Interviewer: How does a small protein grip a surface that combines charged helices, an exposed strand edge and a patch of hydrophobic side chains? That is the problem posed by this DinB family protein from the Terrabacteria group, here paired with a 92-residue minibinder.

The target sequence is: MSILVKLFEHNRWANLRAVEACAGLDDAHLGATVAGTAGSVRDTLMHIAGAEQRYVERLSGRRPTYGERDGWPGTEALRQALDESGGALIALAGNADPDEVLRGEYQGRPVALPVATLYVQAINHATEHRSQIATILTQQGVEPPDFSGWAWGR

The starting binder is: DEALEDFIEDALEDFIEDDLDLPDFDPEEDGFSFDAVIFYRGNFILVFARVQNKNNPENIVYISLTLEQGEDGELTVVSADVFDDDEFYPFV

Predicted complex (target, then binder):
Amino acid sequence: MSILVKLFEHNRWANLRAVEACAGLDDAHLGATVAGTAGSVRDTLMHIAGAEQRYVERLSGRRPTYGERDGWPGTEALRQALDESGGALIALAGNADPDEVLRGEYQGRPVALPVATLYVQAINHATEHRSQIATILTQQGVEPPDFSGWAWGR
Amino acid sequence: DEALEDFIEDALEDFIEDDLDLPDFDPEEDGFSFDAVIFYRGNFILVFARVQNKNNPENIVYISLTLEQGEDGELTVVSADVFDDDEFYPFV
Repeated sequence: MSILVKLFEHNRWANLRAVEACAGLDDAHLGATVAGTAGSVRDTLMHIAGAEQRYVERLSGRRPTYGERDGWPGTEALRQALDESGGALIALAGNADPDEVLRGEYQGRPVALPVATLYVQAINHATEHRSQIATILTQQGVEPPDFSGWAWGR
Repeated sequence: DEALEDFIEDALEDFIEDDLDLPDFDPEEDGFSFDAVIFYRGNFILVFARVQNKNNPENIVYISLTLEQGEDGELTVVSADVFDDDEFYPFV
């Protein structure tokens, strides 16, 4: 099993812990913000889910089943969406070609994007936004989930 | 090509107006220009665009689009989102 698969196994597990933490919050906590974050807890969880759908789409052609424009669908719907997209990323990671490159153009010049960059960004994006949720929860006096690899690896 | 660029422009305008609703960016009133990198993957087209307000050039937003081209050549928007500017500069 590749290390990339292990990274996406952690990513799915961590996202599902974030949803579970949000399932226990009232509207005041879900609507909370703190300086330096992009939005509320609710907005940030929706954005993790929507962005992950788009990374799966970019990597595989699978159409999104959720996007932020759909609004807050409730935590069970988000859990299902993140479980499904997390599984898709794990499967894609297991079949990833480390040398695959997307080719395109910029101002008429040929350009190339290593597909590995999309995998890196999928994890980086979710990790950054989970940290924003943890920061908001901490400022609200709520103990955030432990998203670390140490908690996952037990 | 010119048809793809026109479609991208319309899609960017619609996204800014309908989804972002930025108080300082009215694409119809202000006008905009954009600079985009495009990648092809099967029948999908991935677009990463730097969009600049013509009346306020410091007002820049970065928008990604995923487009699908059907068998008849018709383009549709599959998804749109904002992204960090550091994701644009590695392409260029």

Designer: Every structure and effect on binding here is computed, not measured. Each candidate carries one substitution in the binder and is compared with the parent, the best design so far.

Interviewer: Does Phe48Tyr make the binder hold the target more tightly or more loosely?

Designer: Neither; it is predicted to bind about as well. On the binder's second strand, Phe48 only grazes target Arg58, whereas tyrosine rests against it and forms a hydrogen bond. Binder Arg41 loses its bond to that residue's backbone, which may offset the gain.

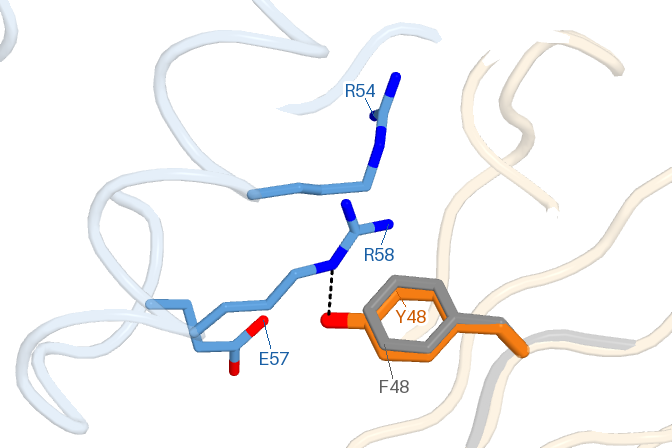
Phe48Tyr near target Arg54, Glu57 and Arg58, with the old binder overlaid on the new pose, the old side chain gray, the new orange and target residues blue. These views use one predicted model apiece and draw its polar contacts as dashes; the discussion ignores those that don't recur across predictions.

Interviewer: Does Ala36Asp leave the target bound more firmly?

Designer: No, just as firmly in the prediction. Either residue at this first-strand position merely brushes target Glu105, Tyr106 and Gln107, so the added charge finds no partner.

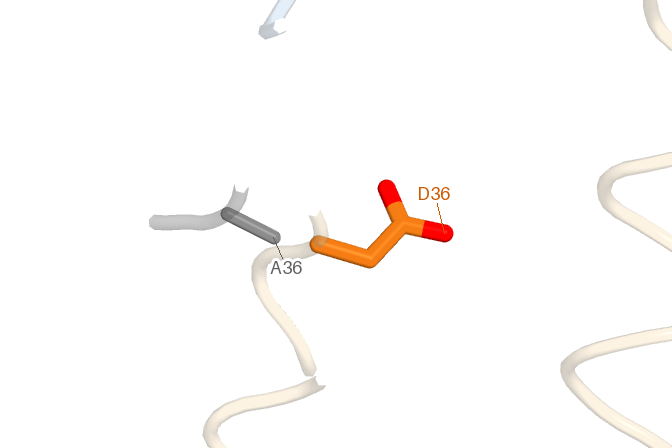
Ala36Asp, with no target residue close enough to draw.

Interviewer: Does Leu46Phe outperform the parent?

Designer: It is predicted to, and it becomes the new parent. On the second strand, leucine lies against target Arg58, while phenylalanine lies against target Glu57. The broader ring may cover this helix face better, although contacts also come and go elsewhere, so the cause is uncertain.

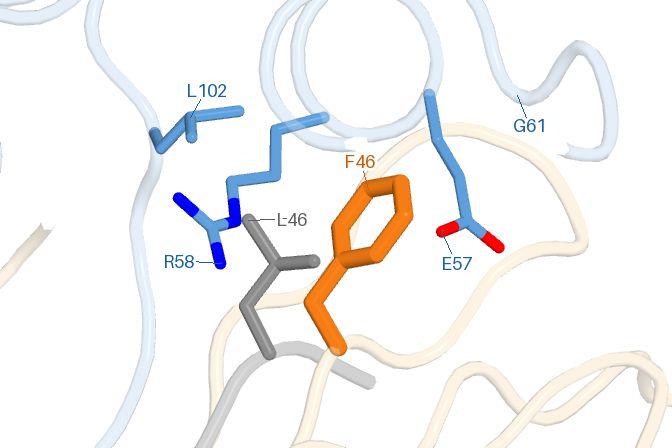
Leu46Phe among target Glu57, Arg58, Gly61 and Leu102.

Interviewer: After Val78Gln, does the binder bind more or less avidly?

Designer: More avidly, the prediction suggests, so this candidate becomes the parent and keeps Phe46. Valine, on the fourth strand, simply leans on target Arg63. Glutamine retains that contact, hydrogen-bonds to target Glu57 and the backbone of Gly61, and makes a backbone bond with Arg63. A longer side chain whose amide can both donate and accept probably suits the polar groups where this target helix ends.

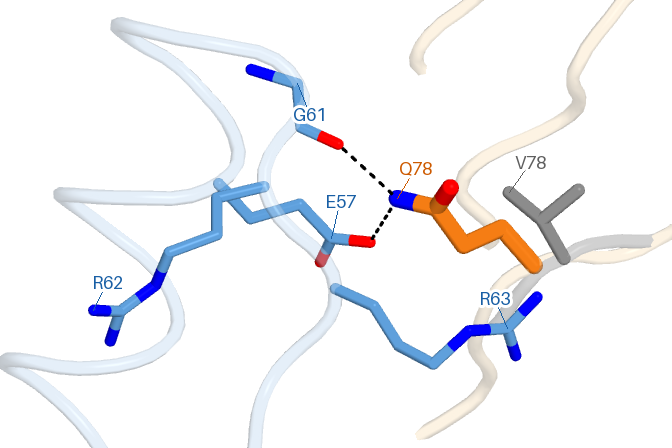
Val78Gln beside target Glu57, Gly61, Arg62 and Arg63.

Interviewer: Is binding tighter or looser with Ile38Val?

Designer: Neither, as modelled, so the parent stays. This first-strand residue pairs backbone to backbone with target Glu105. Valine preserves the pairing and adds some contact with Glu105, to no evident benefit.

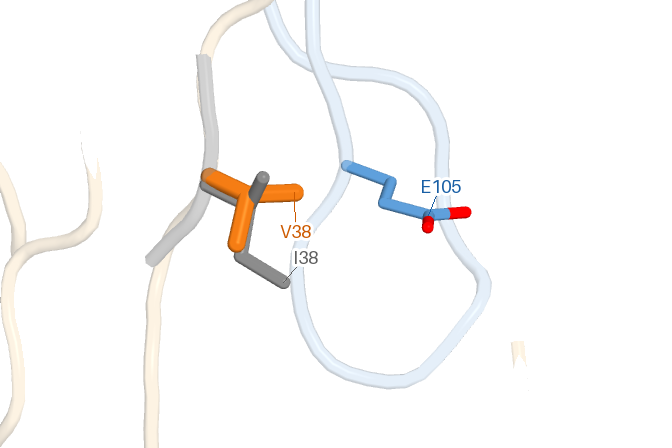
Ile38Val beside target Glu105.

Interviewer: Does Ser64Glu give a firmer hold?

Designer: No, the expected hold is just as firm. Serine, on the third strand, scarcely reaches target Arg58, while glutamate forms salt bridges with target Arg54 and Arg58. Exposed charges give up favorable contact with water to pair, and binder Arg41 also loses some contacts, either of which could cancel the benefit.

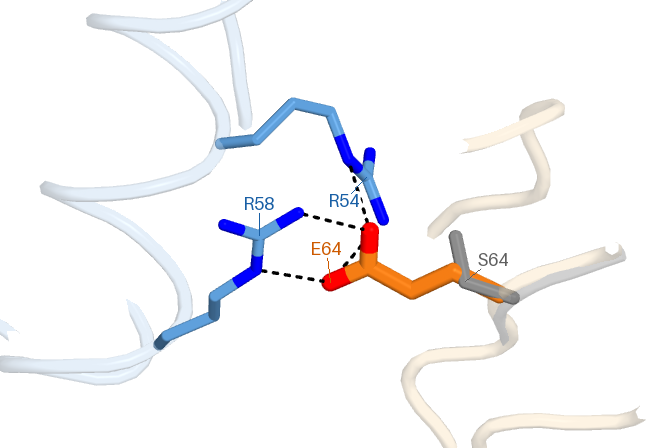
Ser64Glu with target Arg54 and Arg58.

Interviewer: Does Ile38Arg do better than the parent?

Designer: Its predicted performance is on par. Arginine keeps the backbone bond to target Glu105 but forms no salt bridge with it. Since isoleucine, valine and arginine fare alike, the main chain seems to be what counts here.

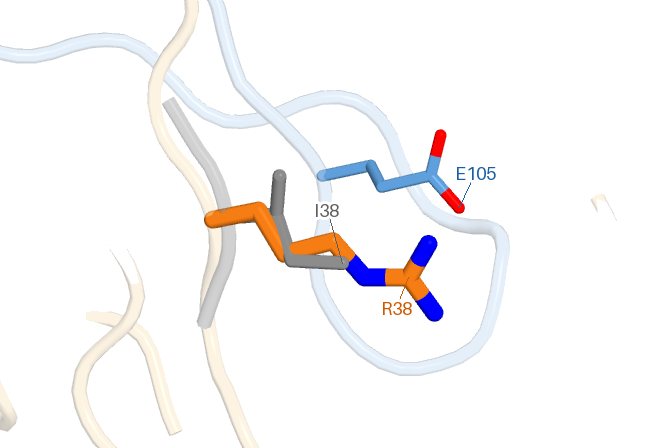
Ile38Arg beside target Glu105.

Interviewer: Is binding more or less avid after Phe91Leu?

Designer: Apparently neither; computed binding looks unchanged. Both side chains reach from the binder's second helix to target Leu113, so this hydrophobic contact seems not to need an aromatic ring.

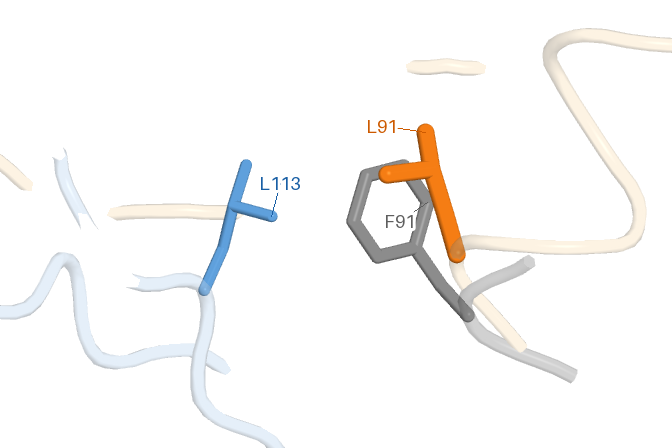
Phe91Leu beside target Leu113.

Interviewer: Does Val37Trp tighten or loosen binding?

Designer: It is predicted to bind about as well as the parent. Valine, on the first strand, sits against target Tyr106, and tryptophan extends that contact to target Val111. There is room for the large ring, but the contacts do not explain why it brings no gain.

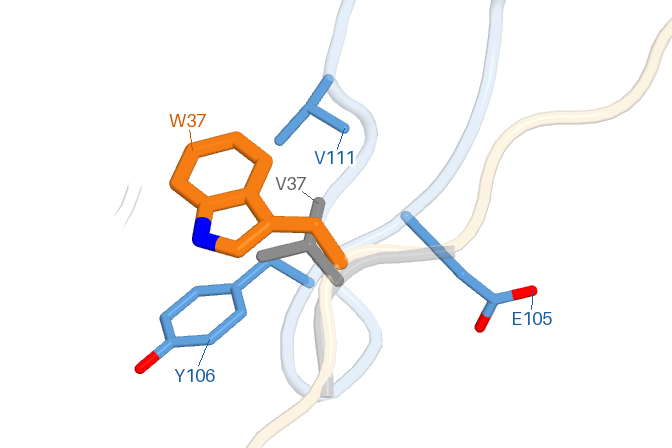
Val37Trp near target Glu105, Tyr106 and Val111.

Interviewer: Is the target held more firmly with Thr66Ile?

Designer: No, less firmly in the prediction, so threonine stays. On the third strand, Thr66 both touches target Glu57 and hydrogen-bonds to it. Isoleucine keeps the contact but has no hydroxyl, and placing a hydrocarbon beside the carboxylate in place of a hydrogen-bond donor is the likely cost.

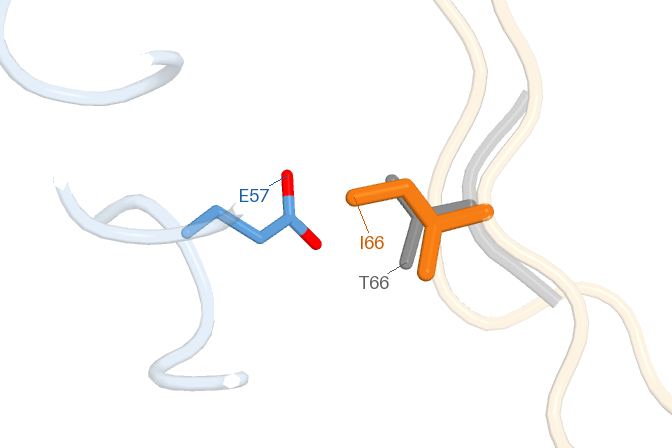
Thr66Ile beside target Glu57.

Interviewer: Does Asp81Asn outperform the parent?

Designer: No, the two are computed to be on par. Aspartate, on the fourth strand, forms salt bridges with target Arg54 and Arg69 but sits near the negative target Glu68. Asparagine just rests against Arg54. Removing attraction and repulsion together may roughly balance out.

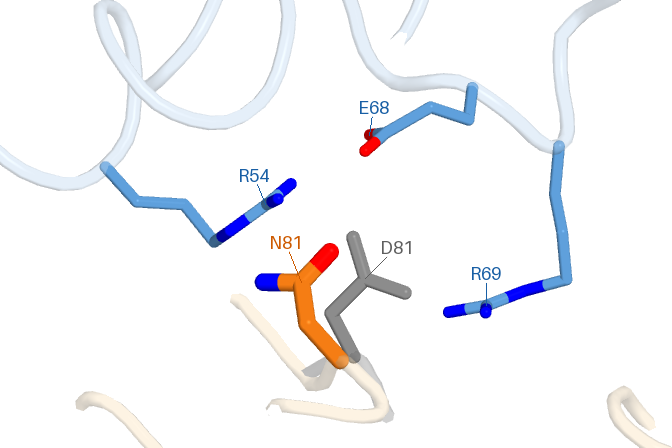
Asp81Asn among target Arg54, Glu68 and Arg69.

Interviewer: After Tyr40Ser, is binding more or less avid?

Designer: It looks unchanged in the model. Tyrosine, on the first strand, covers target Gly104 and hydrogen-bonds to target Glu105. Serine gives up both but keeps the backbone pairing with target Arg103, which may be the more important interaction.

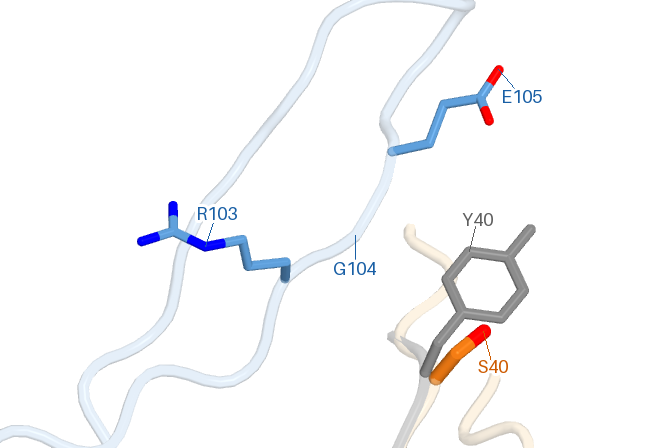
Tyr40Ser along target Arg103, Gly104 and Glu105.

Interviewer: Does the Arg41Val candidate bind more tightly or more loosely?

Designer: Neither, by prediction. From the first strand, arginine hydrogen-bonds to the backbone of target Arg58 and Leu59, lies against Leu59 and Leu102, and forms a salt bridge with Glu100. Valine only skims Leu102. Binder Arg50 and Phe88 pick up contacts elsewhere, but it is unclear why so much can be lost without penalty.

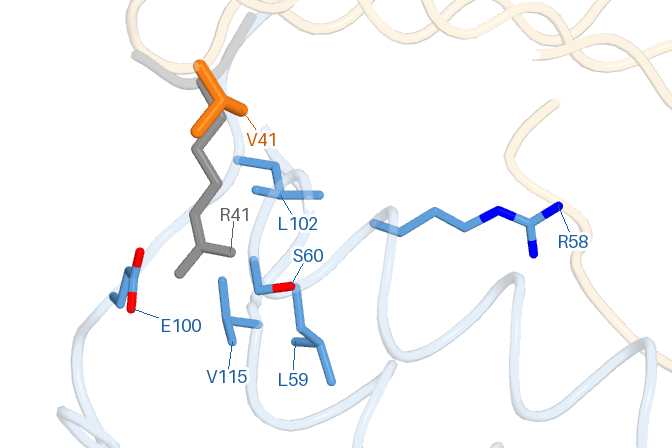
Arg41Val near target Arg58, Leu59, Glu100 and Leu102.

Interviewer: Does Arg41His leave the target more firmly bound?

Designer: No, just as firmly, as modelled. Histidine keeps only the contact with target Leu102, and nothing new appears elsewhere. That suggests arginine's polar network contributes little overall.

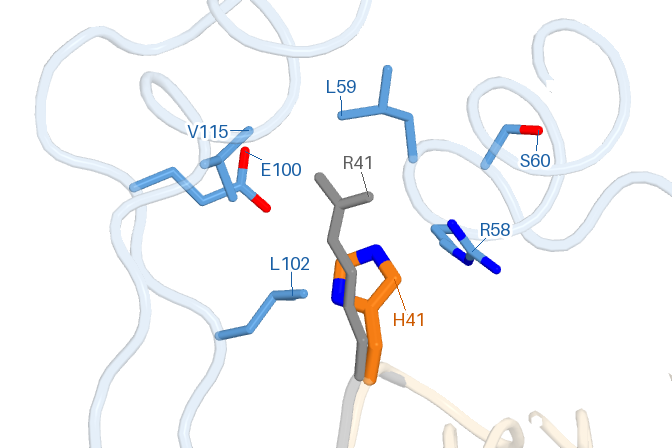
Arg41His near target Arg58, Leu59, Glu100 and Leu102.

Interviewer: Does Tyr40Val beat the parent?

Designer: Its expected performance is level with it. Like serine, valine drops the contacts with target Gly104 and Glu105 while preserving the backbone bond to target Arg103. Strand pairing again seems to be enough.

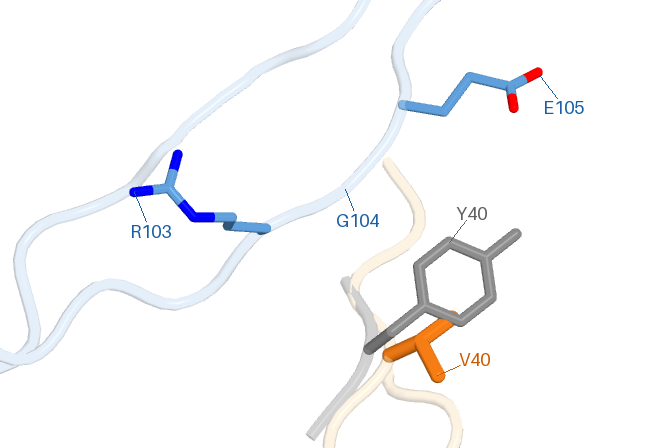
Tyr40Val along target Arg103, Gly104 and Glu105.

Interviewer: Does Phe44Ser bind more or less avidly?

Designer: Less avidly, the prediction indicates, so phenylalanine stays. Its ring, on the second strand, lies over target Gly61, where the lack of a side chain leaves the backbone accessible. Serine makes no lasting contact, and binder Gln78 also loses its hydrogen bonds to target Glu57, Gly61 and Arg63. The ring may therefore help seat this whole part of the binder.

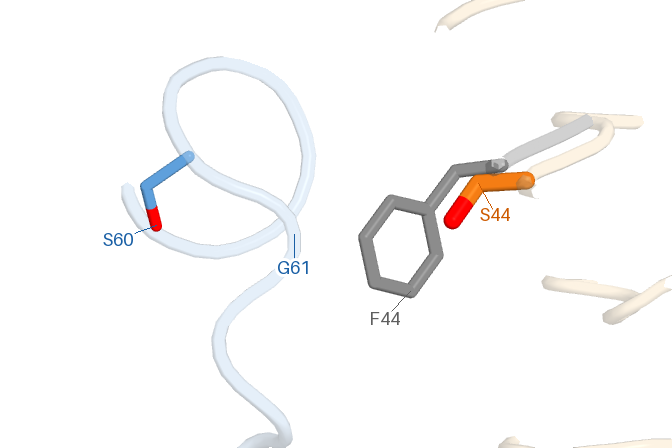
Phe44Ser near target Ser60 and Gly61.

Interviewer: Is the hold tighter or looser with Arg41Tyr?

Designer: Neither; it is computed to be about the same. Tyrosine hydrogen-bonds to the backbone of target Leu59 and touches target Ser60 and Leu102, but loses the salt bridge to Glu100. With valine and histidine also tolerated, this position appears to have little chemical preference.

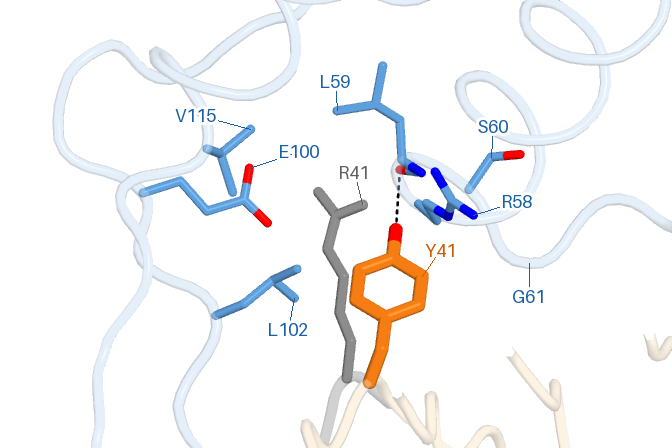
Arg41Tyr near target Leu59, Ser60, Glu100 and Leu102.

Interviewer: Does Leu20Glu bind the target more firmly?

Designer: No, just as firmly in the prediction. Leucine, on the binder's first helix, hardly reaches target Arg69, and glutamate makes no persistent target contact. Neighboring binder Asp19 forms a salt bridge with Arg69, without a net gain.

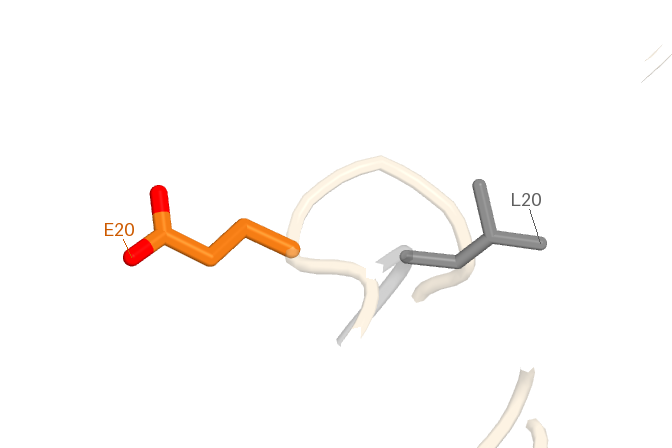
Leu20Glu, with the old binder overlaid on the new pose and no target residue close enough to draw.

Interviewer: Which design is best overall?

Designer: The one carrying Leu46Phe and Val78Gln. It is predicted to bind far better than the starting design, and its interface is modelled with confidence.

Its sequence is: DEALEDFIEDALEDFIEDDLDLPDFDPEEDGFSFDAVIFYRGNFIFVFARVQNKNNPENIVYISLTLEQGEDGELTVQSADVFDDDEFYPFV

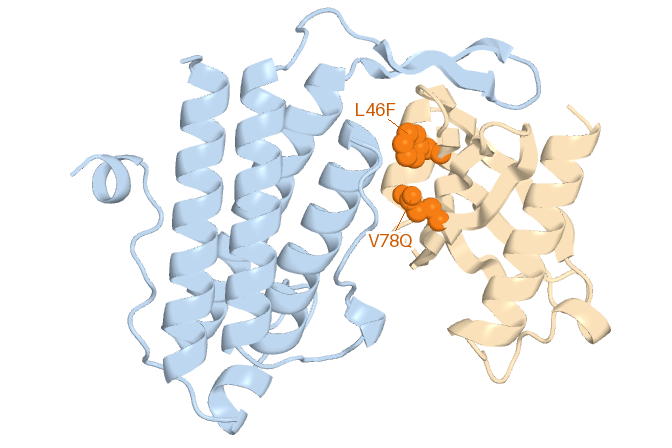
The final complex, with the target pale blue, the binder pale orange and the side chains that differ from the start as orange spheres.

Interviewer: What does this target want from a binder?

Designer: The predictions favor a close fit around target Glu57 through Arg63, where a helix runs into a loop. That means aromatic rings at binder positions 44 and 46, covering target Gly61, Glu57 and Arg58. It also means hydrogen-bonding side chains facing Glu57: threonine at binder position 66 and glutamine at 78, which reaches the loop backbone too.

Along the target's strand edge, binder positions 38 and 40 supply backbone pairing and accept varied side chains. Binder Val37, Phe39 and Phe91 provide hydrophobic contact around target Tyr106, Leu102 and Leu113, although position 39 is untested.

The predictions argue against shrinking position 44 to a small polar residue or replacing the hydroxyl at 66 with hydrocarbon. They also give no reason to chase salt bridges, since adding them at binder position 64 or removing them at 41 or 81 leaves expected binding about the same.